Student: The target is a penicillin-binding protein from Providencia: MKITITISDGTVPAKSYDAFTDELRARVLEVYPGSDLYIIHDSGATTFETSGFHNDKEVHIVLHELVEDVLHHGHWSN

The starting antibody Fv, with heavy (HC) and light (LC) chains each numbered sequentially, is: VH: EVQLVESGAEVKKPGSSVKVSCKASGDTLKFLSVSWVRQAPGQGLEWMGGIDRLFETTNYAQKFQGRVTITADESTSTAYMELSSLRSEDTAVYYCARPPTGSEYRGRYFSGLGVWGQGTTVTVSS VL: QSALTQPASVSGSLGQSVTISCTGSSSDIGDDDGVSWYQQHPGKAPNLMIYDTNRASGVSNRFSGSKSGNTASLTISGLQAEDEADYYCSSLADPFVYVFGGGTKLTVL

Folding the sequences together gives this model.
């Protein structure tokens, strides 16, 4: 199972990239333990790439909600 | 928990446009993601399209491509659906809907549309 | 536009069980695709009952979902008068892109 999350540069201030990435990684691996997880910050659009899951479409929705929750309620900006 | 509140009923003439609003409240979301689903009298549910503010993408059902425009205003947590070139068969109840927020479910997230607006009745008549 | 096929109506007696079917192609209801079920009473918005094979929060255990092959099923046991409603199945064509079945009217006798 592989997950690649690309976060658009404008989503999180550059100084907070590492803190945000660490929190998001922890949240995703709590739901999908043992996944190969890649979190990338890039000038392009925010995207999710997944492979090897039973319900890949549902995984995209779950990841979307996790990313939104971390962005809105996360501790990375402290 | 997020609640969705839609704008009031509309009566429109054929050939005009309607714009329905859907305001998220109860828990402020910075990245609004909603789908629009309509239901004509005595008919089934029909997905029209949706907007995803995190991806900055919008998807439309083929049937409505070219007539529907879905937007969102992040500052007011409000999504909009505009349907143009109205016809009598566009008479329906228009719902906005989304998956529930994940913070309440202890890491359980799901794809079903668990949060629905109350519906907006649009009547198109000559 | 419904790629999911449901019977137009089903009926059952108080206290009995009924099953509502939802059939699609393997790309709509394959092993990899979850199916959701909605209950709708007249004049009300749809209410999510089942997502994949799980009950939504607050939904009675009289409601259960299952899937076999390209057919998903909603089973309602111990039928009550309040269960009389329209029921819709739904699946994902893509993430955040939904497809609904045509709906099934349940009549409780």
């Amino acid at each position: 199972m592989k997950i690649t999350i690309t976060i658009s540069d404008g989503t999180v201030p550059a100084k907070s990239y590492d803190a945000f990435t660490d929190e998001l990684r922890a949240r995703v691996l709590e739901v999908y333990p043992g996944s190969d997880l890649y979190i990338i910050h890039d000038s392009g659009a925010t995207t999710f790439e997944t492979s090897g899951f039973h319900n890949d479409k549902e995984v995209h929705i779950v990841l979307h909600e996790l990313v939104e929750d971390v962005l809105h309620h996360g501790h990375w900006s402290n | 928990e997020v609640q969705l509140v839609e704008s009031g009923a509309e009566v429109k003439k054929p050939g005009s446009s309607v714009k329905v609003s859907c305001k998220a409240s109860g828990d402020t979301l910075k990245f609004l993601s909603v789908s629009w689903v309509r239901q004509a009298p005595g008919q089934g549910l029909e997905w029209m399209g949706g907007i995803d503010r995190l991806f900055e993408t919008t998807n439309y059902a083929q049937k409505f491509q070219g007539r529907v425009t879905i937007t969102a205003d992040e500052s007011t947590s409000t999504a909009y659906m505009e349907l143009s070139s109205l016809r009598s068969e566009d008479t329906a109840v228009y719902y906005c809907a989304r998956p529930p927020t994940g913070s309440e479910y202890r890491g359980r997230y799901f794809s079903g549309l668990g949060v629905w607006g109350q519906g907006t009745t649009v009547t198109v008549s000559s | 536009q419904s790629a999911l096929t449901q019977p137009a109506s089903v009926s059952g007696s108080l206290g009995q069980s009924v099953t509502i079917s939802c059939t699609g192609s393997s790309s709509d209801i394959g092993d990899d695709d979850g199916v959701s079920w909605y209950q709708q009473h007249p004049g009300k918005a749809p209410n999510l009952m089942i997502y994949d094979t799980n009950r939504a929060s607050g939904v009675s255990n009289r409601f259960s979902g299952s899937k076999s092959g390209n057919t998903a099923s909603l089973t309602i046991s111990g039928l009550q008068a309040e269960d009389e409603a329209d029921y819709y199945c739904s699946s994902l064509a893509d993430p955040f892109v939904y497809v609904f079945g045509g709906g099934t009217k349940l009549t409780v006798l």

Tutor: Every structure and binding effect here is computed rather than measured.

Student: HC F55, in CDR-H2, rests against target T46, F48 and H64. What does HC F55L do?

Tutor: Predicted affinity rises, and this variant becomes the baseline. Leucine touches the same residues, so a smaller hydrophobic side chain may simply fit this patch more comfortably.

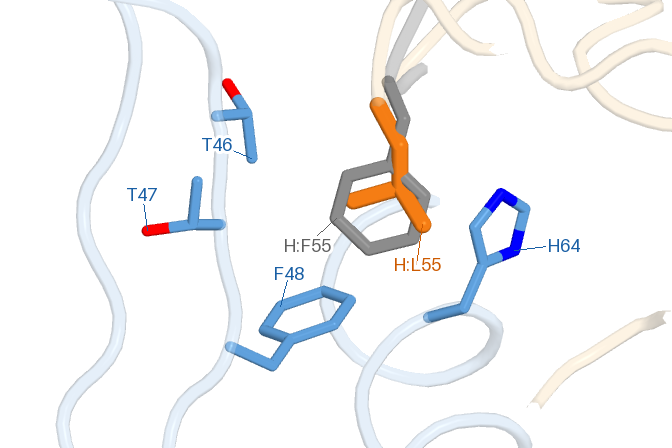
HC F55L beside target T46, F48 and H64, with the old side chain gray, the new one orange and target residues blue. Only one of the repeated predictions is pictured each time, with dashes for its possible hydrogen bonds; the text counts only contacts that most of the models share.

Student: In CDR-H1, HC L29 touches target E68 and H72, with a backbone hydrogen bond to H72. How about HC L29H?

Tutor: It ranks about level, so the baseline stays. Histidine makes no lasting contact, which suggests that leucine's contacts contribute little at this stage.

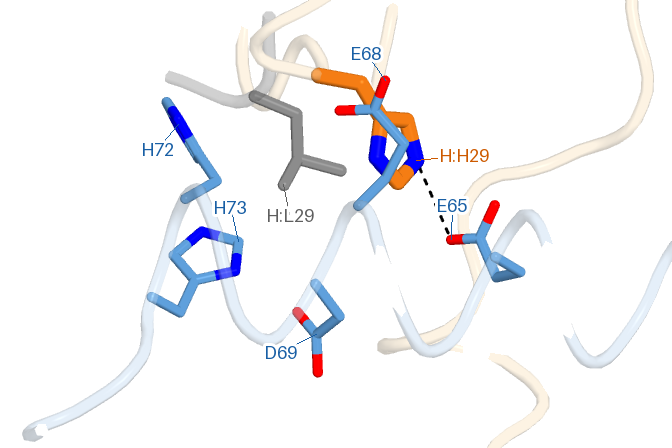
HC L29H near target E68 and H72.

Student: LC F96, in CDR-L3, lies against target I61 and H64. What happens with LC F96Y?

Tutor: It is predicted to boost binding greatly and joins the baseline. Tyrosine hydrogen-bonds to target E68 in place of the old packing, while LC D32 loses contact with target H54. A ring with a polar tip probably suits this partly hydrophobic, partly acidic helix.

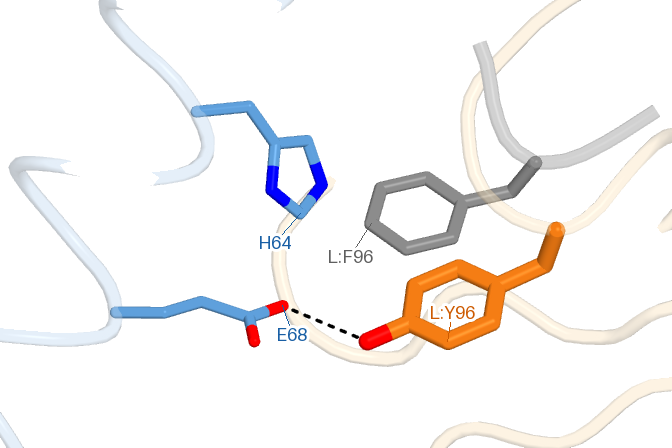
LC F96Y with target H64 and E68, the old binder overlaid on the new pose.

Student: HC R108, in CDR-H3, has a salt bridge to target E58 and a backbone hydrogen bond to E65. What about HC R108Q?

Tutor: Predicted affinity is essentially unchanged, and the baseline keeps arginine. Glutamine finds no stable partner, but LC G34 gains a backbone hydrogen bond to target E58, which may compensate.

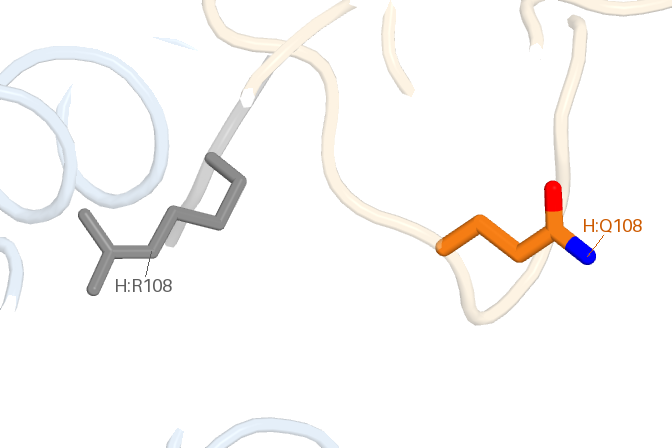
HC R108Q, with the old binder overlaid on the new pose.

Student: HC L54, in CDR-H2, nestles against target T46, H64 and V67. How does HC L54N fare?

Tutor: It ranks far lower. The complex cannot be placed reliably, so there are no new contacts to interpret. A plausible reason is that a polar amide cannot replace leucine's hydrophobic packing.

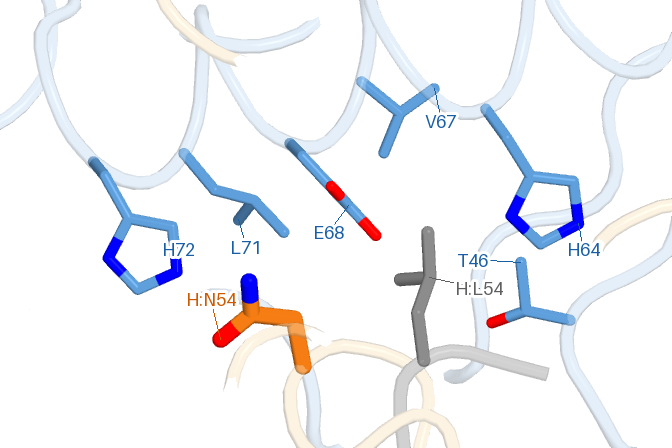
HC L54N with target T46, H64 and V67.

Student: And HC L54F, replacing the same leucine against target T46, H64 and V67?

Tutor: Predicted affinity falls sharply, so leucine stays. Phenylalanine keeps those neighbors and adds target F48 and L71. Elsewhere, LC Y96 gains a hydrogen bond to target E65, but HC F31 loses target T11 and HC Y109 loses its packing on E65. The bulkier ring may push neighboring loops out of place, despite touching more itself.

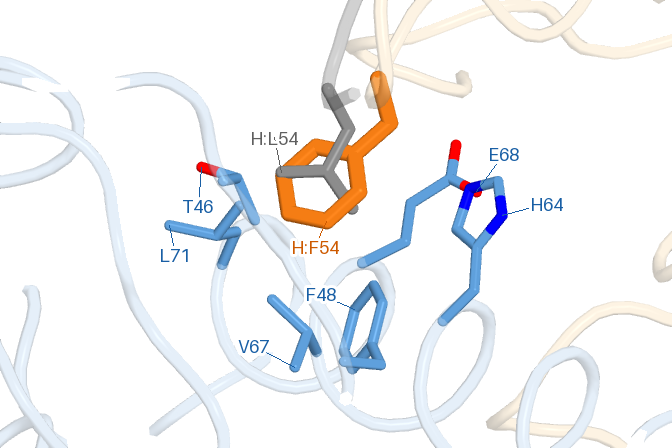
HC L54F among target T46, F48, H64, V67 and L71.

Student: HC R106, in CDR-H3, sits near another positive charge, target R27. What does HC R106P do?

Tutor: It is predicted to weaken binding greatly and is not kept. Proline makes no steady contact, though HC S103 gains a backbone hydrogen bond to target D69. The contacts don't explain the drop; perhaps proline restricts the loop's shape at a cost exceeding any relief from repulsion.

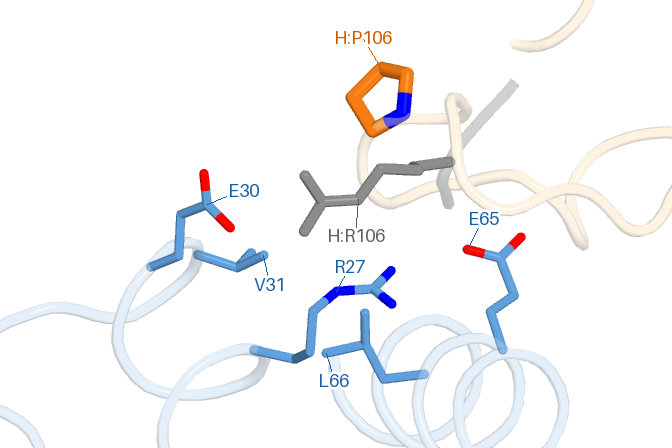
HC R106P near target R27, E30 and V31.

Student: HC K30, in CDR-H1, makes a backbone hydrogen bond to target H72. What comes of HC K30M?

Tutor: The variant ranks much lower, and lysine remains. Methionine leans on target L71 and H72, but the hydrogen bond is gone. The new packing may be a poor exchange for that bond and a positive charge near an acidic helix.

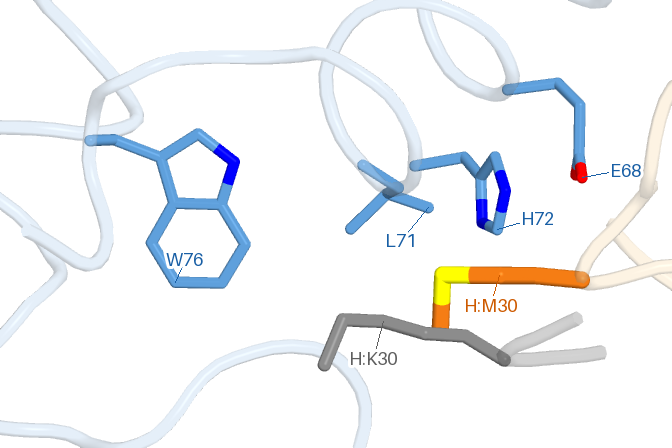
HC K30M beside target L71 and H72.

Student: Neither HC T28 nor HC S33, both in CDR-H1, touches the target consistently in the baseline. How about HC T28I + HC S33L?

Tutor: Together they are predicted to strengthen binding, and both enter the baseline. HC I28 just grazes target H72, and HC L33 brushes H64. Elsewhere, HC E56 meets target A45, and HC R106 gains packing and a salt bridge with target D69, while HC Y109 and LC L92 lose packing on target E65 and I61, respectively. The benefit may come indirectly from repositioned loops, and neither substitution can be credited alone.

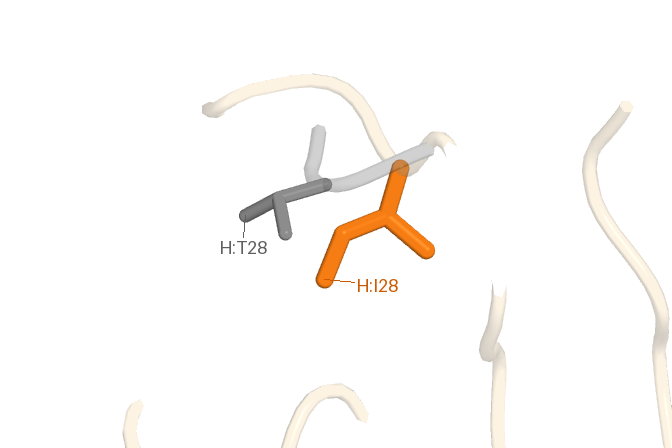
HC T28I, with the old binder superimposed on the new pose.

Student: HC Y109, in CDR-H3, now lies against target E58 and I61. What is the effect of HC Y109W?

Tutor: Predicted affinity falls steeply, so tyrosine stays. Tryptophan sits farther along the helix, on target E65 and E68, with a backbone hydrogen bond to E65. Contacts form with target H73 and T46, but HC L29 loses packing on target E68, HC R106 loses packing on D69, and LC D32 loses its bond to N55. The larger ring seems to force a less favorable arrangement.

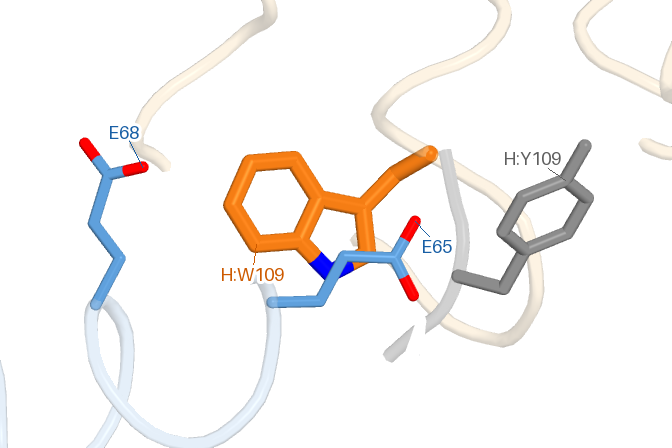
HC Y109W with target E65 and E68, the old binder overlaid on the new pose.

Student: HC L55 touches target T46, F48 and H64. What does the reversal, HC L55F, do in this baseline?

Tutor: It ranks far lower. Phenylalanine also reaches target V67, but the binder shifts. Despite new LC contacts with target K57 and I61, HC packing is lost at target H64, E68 and D69. This supports the idea that leucine is the better size here.

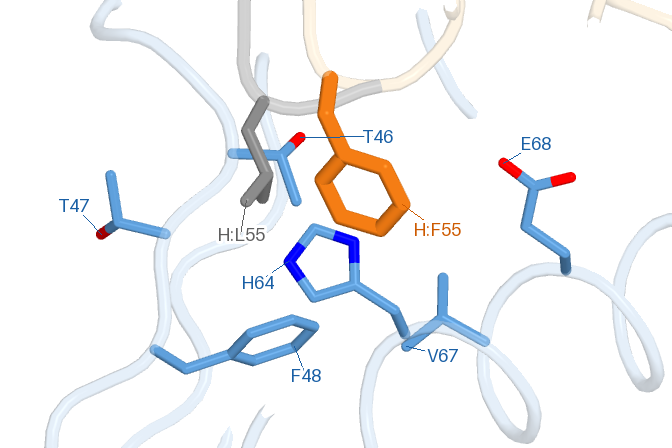
HC L55F beside target T46, F48, H64 and V67.

Student: HC F31, in CDR-H1, contacts target T11 and L71. With HC L55 still on its patch, what about HC F31Y + HC L55F?

Tutor: The pair is predicted to diminish binding greatly, and neither is kept. Tyrosine only skims target G10 and T11, phenylalanine extends to target V67 and E68, and HC R106 loses its salt bridge to target D69. Since HC L55F alone already ranks far lower, tyrosine's share is unclear.

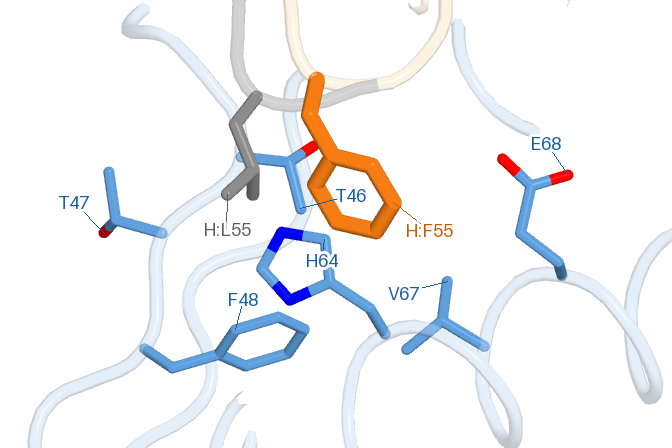
HC L55F in the paired variant, with target T46, F48, H64, V67 and E68.

Student: LC D32, in CDR-L1, touches target N55 and makes a backbone hydrogen bond to it. How does LC D32T compare?

Tutor: It ranks much lower, leaving the baseline as it is. Threonine loses hold of target N55, and LC D33 ends up near the like-charged target E58. The branched side chain may reshape the loop, which would explain how a substitution disrupts a backbone bond.

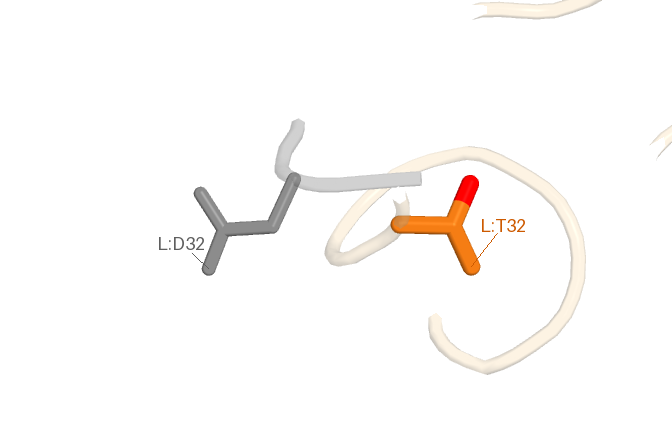
LC D32T, with the old binder laid over the new pose.

Student: LC P95, in CDR-L3, rests on target K57 and H60. What happens with LC P95I?

Tutor: Predicted affinity falls a long way, and proline stays. Isoleucine touches the same residues, so local contacts don't explain it. HC R108 gains a salt bridge to target E58, while HC R106 loses its own to D69. Proline's rigidity may help position the wider interface.

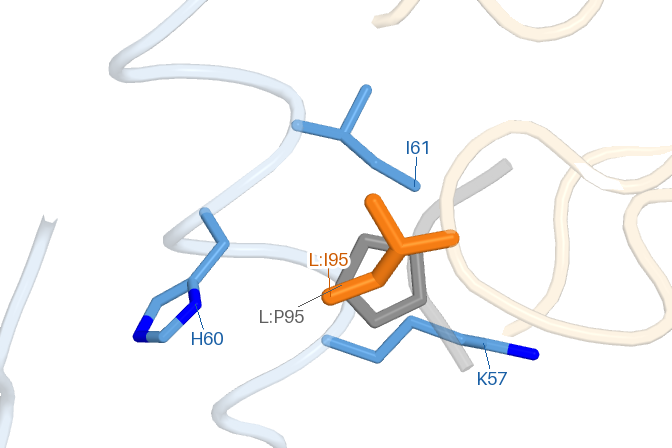
LC P95I beside target K57, H60 and I61.

Student: Next to that proline on target K57 and H60, LC Y96 now lies against target I61 and H64. What about LC P95L + LC Y96V?

Tutor: This variant ranks lower and is set aside. The binder shifts, leucine moves onto target I61 and H64, and valine has no lasting contact. Leucine may partly fill the space tyrosine leaves, though the two effects cannot be separated.

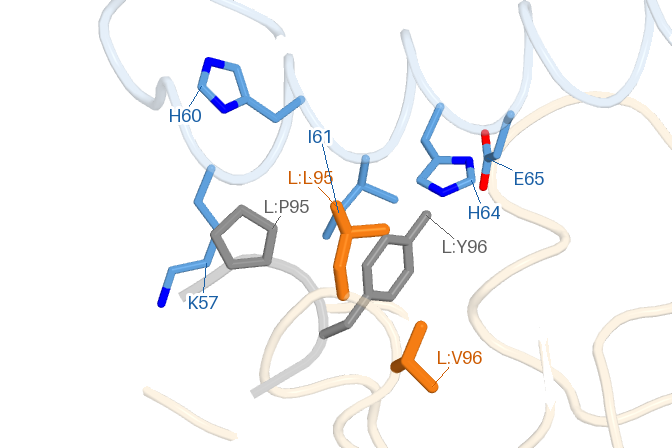
LC P95L + LC Y96V with target K57, H60, I61 and H64.

Student: And LC Y96S alone, changing the residue against target I61 and H64?

Tutor: It is predicted to weaken binding greatly. Serine scarcely reaches target H64, and HC D52 and HC L54 also lose their packing on it, although CDR-H3 gains contacts with target H73 and E58. The ring probably helps organize the cluster around H64.

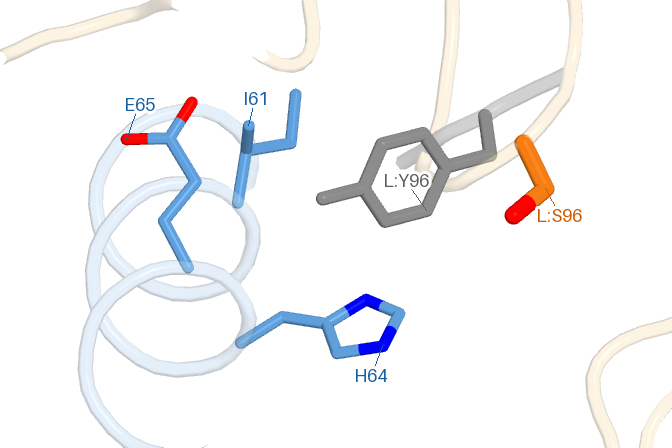
LC Y96S near target I61, H64 and E65.

Student: Which design ranks highest overall?

Tutor: The one carrying HC T28I + HC S33L + HC F55L + LC F96Y. It ranks far higher than the start, and its interface is predicted with confidence: VH: EVQLVESGAEVKKPGSSVKVSCKASGDILKFLLVSWVRQAPGQGLEWMGGIDRLLETTNYAQKFQGRVTITADESTSTAYMELSSLRSEDTAVYYCARPPTGSEYRGRYFSGLGVWGQGTTVTVSS VL: QSALTQPASVSGSLGQSVTISCTGSSSDIGDDDGVSWYQQHPGKAPNLMIYDTNRASGVSNRFSGSKSGNTASLTISGLQAEDEADYYCSSLADPYVYVFGGGTKLTVL

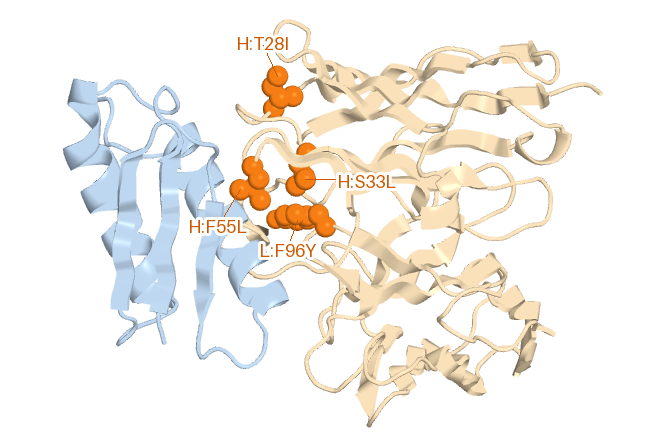
The whole final complex, with the target pale blue, the binder pale orange and side chains that differ from the start as orange spheres.

Student: So what does this target want from a binder?

Tutor: The predictions favor closely fitted packing around target H64. That means leucine at HC 54 and HC 55, beside the hydrogen bond from HC D52, and tyrosine at LC 96. Tyrosine's bond to target E68 is absent from the final model, so its advantage over phenylalanine is not fully explained.

Around that core, they favor LC P95 on target K57 and H60, HC Y109 on target E58 and I61, LC D32 at target N55, and positively charged HC R106 paired with target D69. In CDR-H1, they favor keeping HC K30 and adding the hydrophobic pair HC I28 and HC L33.

They disfavor phenylalanine at HC 54 or HC 55, asparagine at HC 54, tryptophan at HC 109 and a small side chain at LC 96, as well as introducing proline at HC 106 or removing it at LC 95. Extra contacts at one position are a poor guide to predicted affinity when the rest of the interface moves to make room.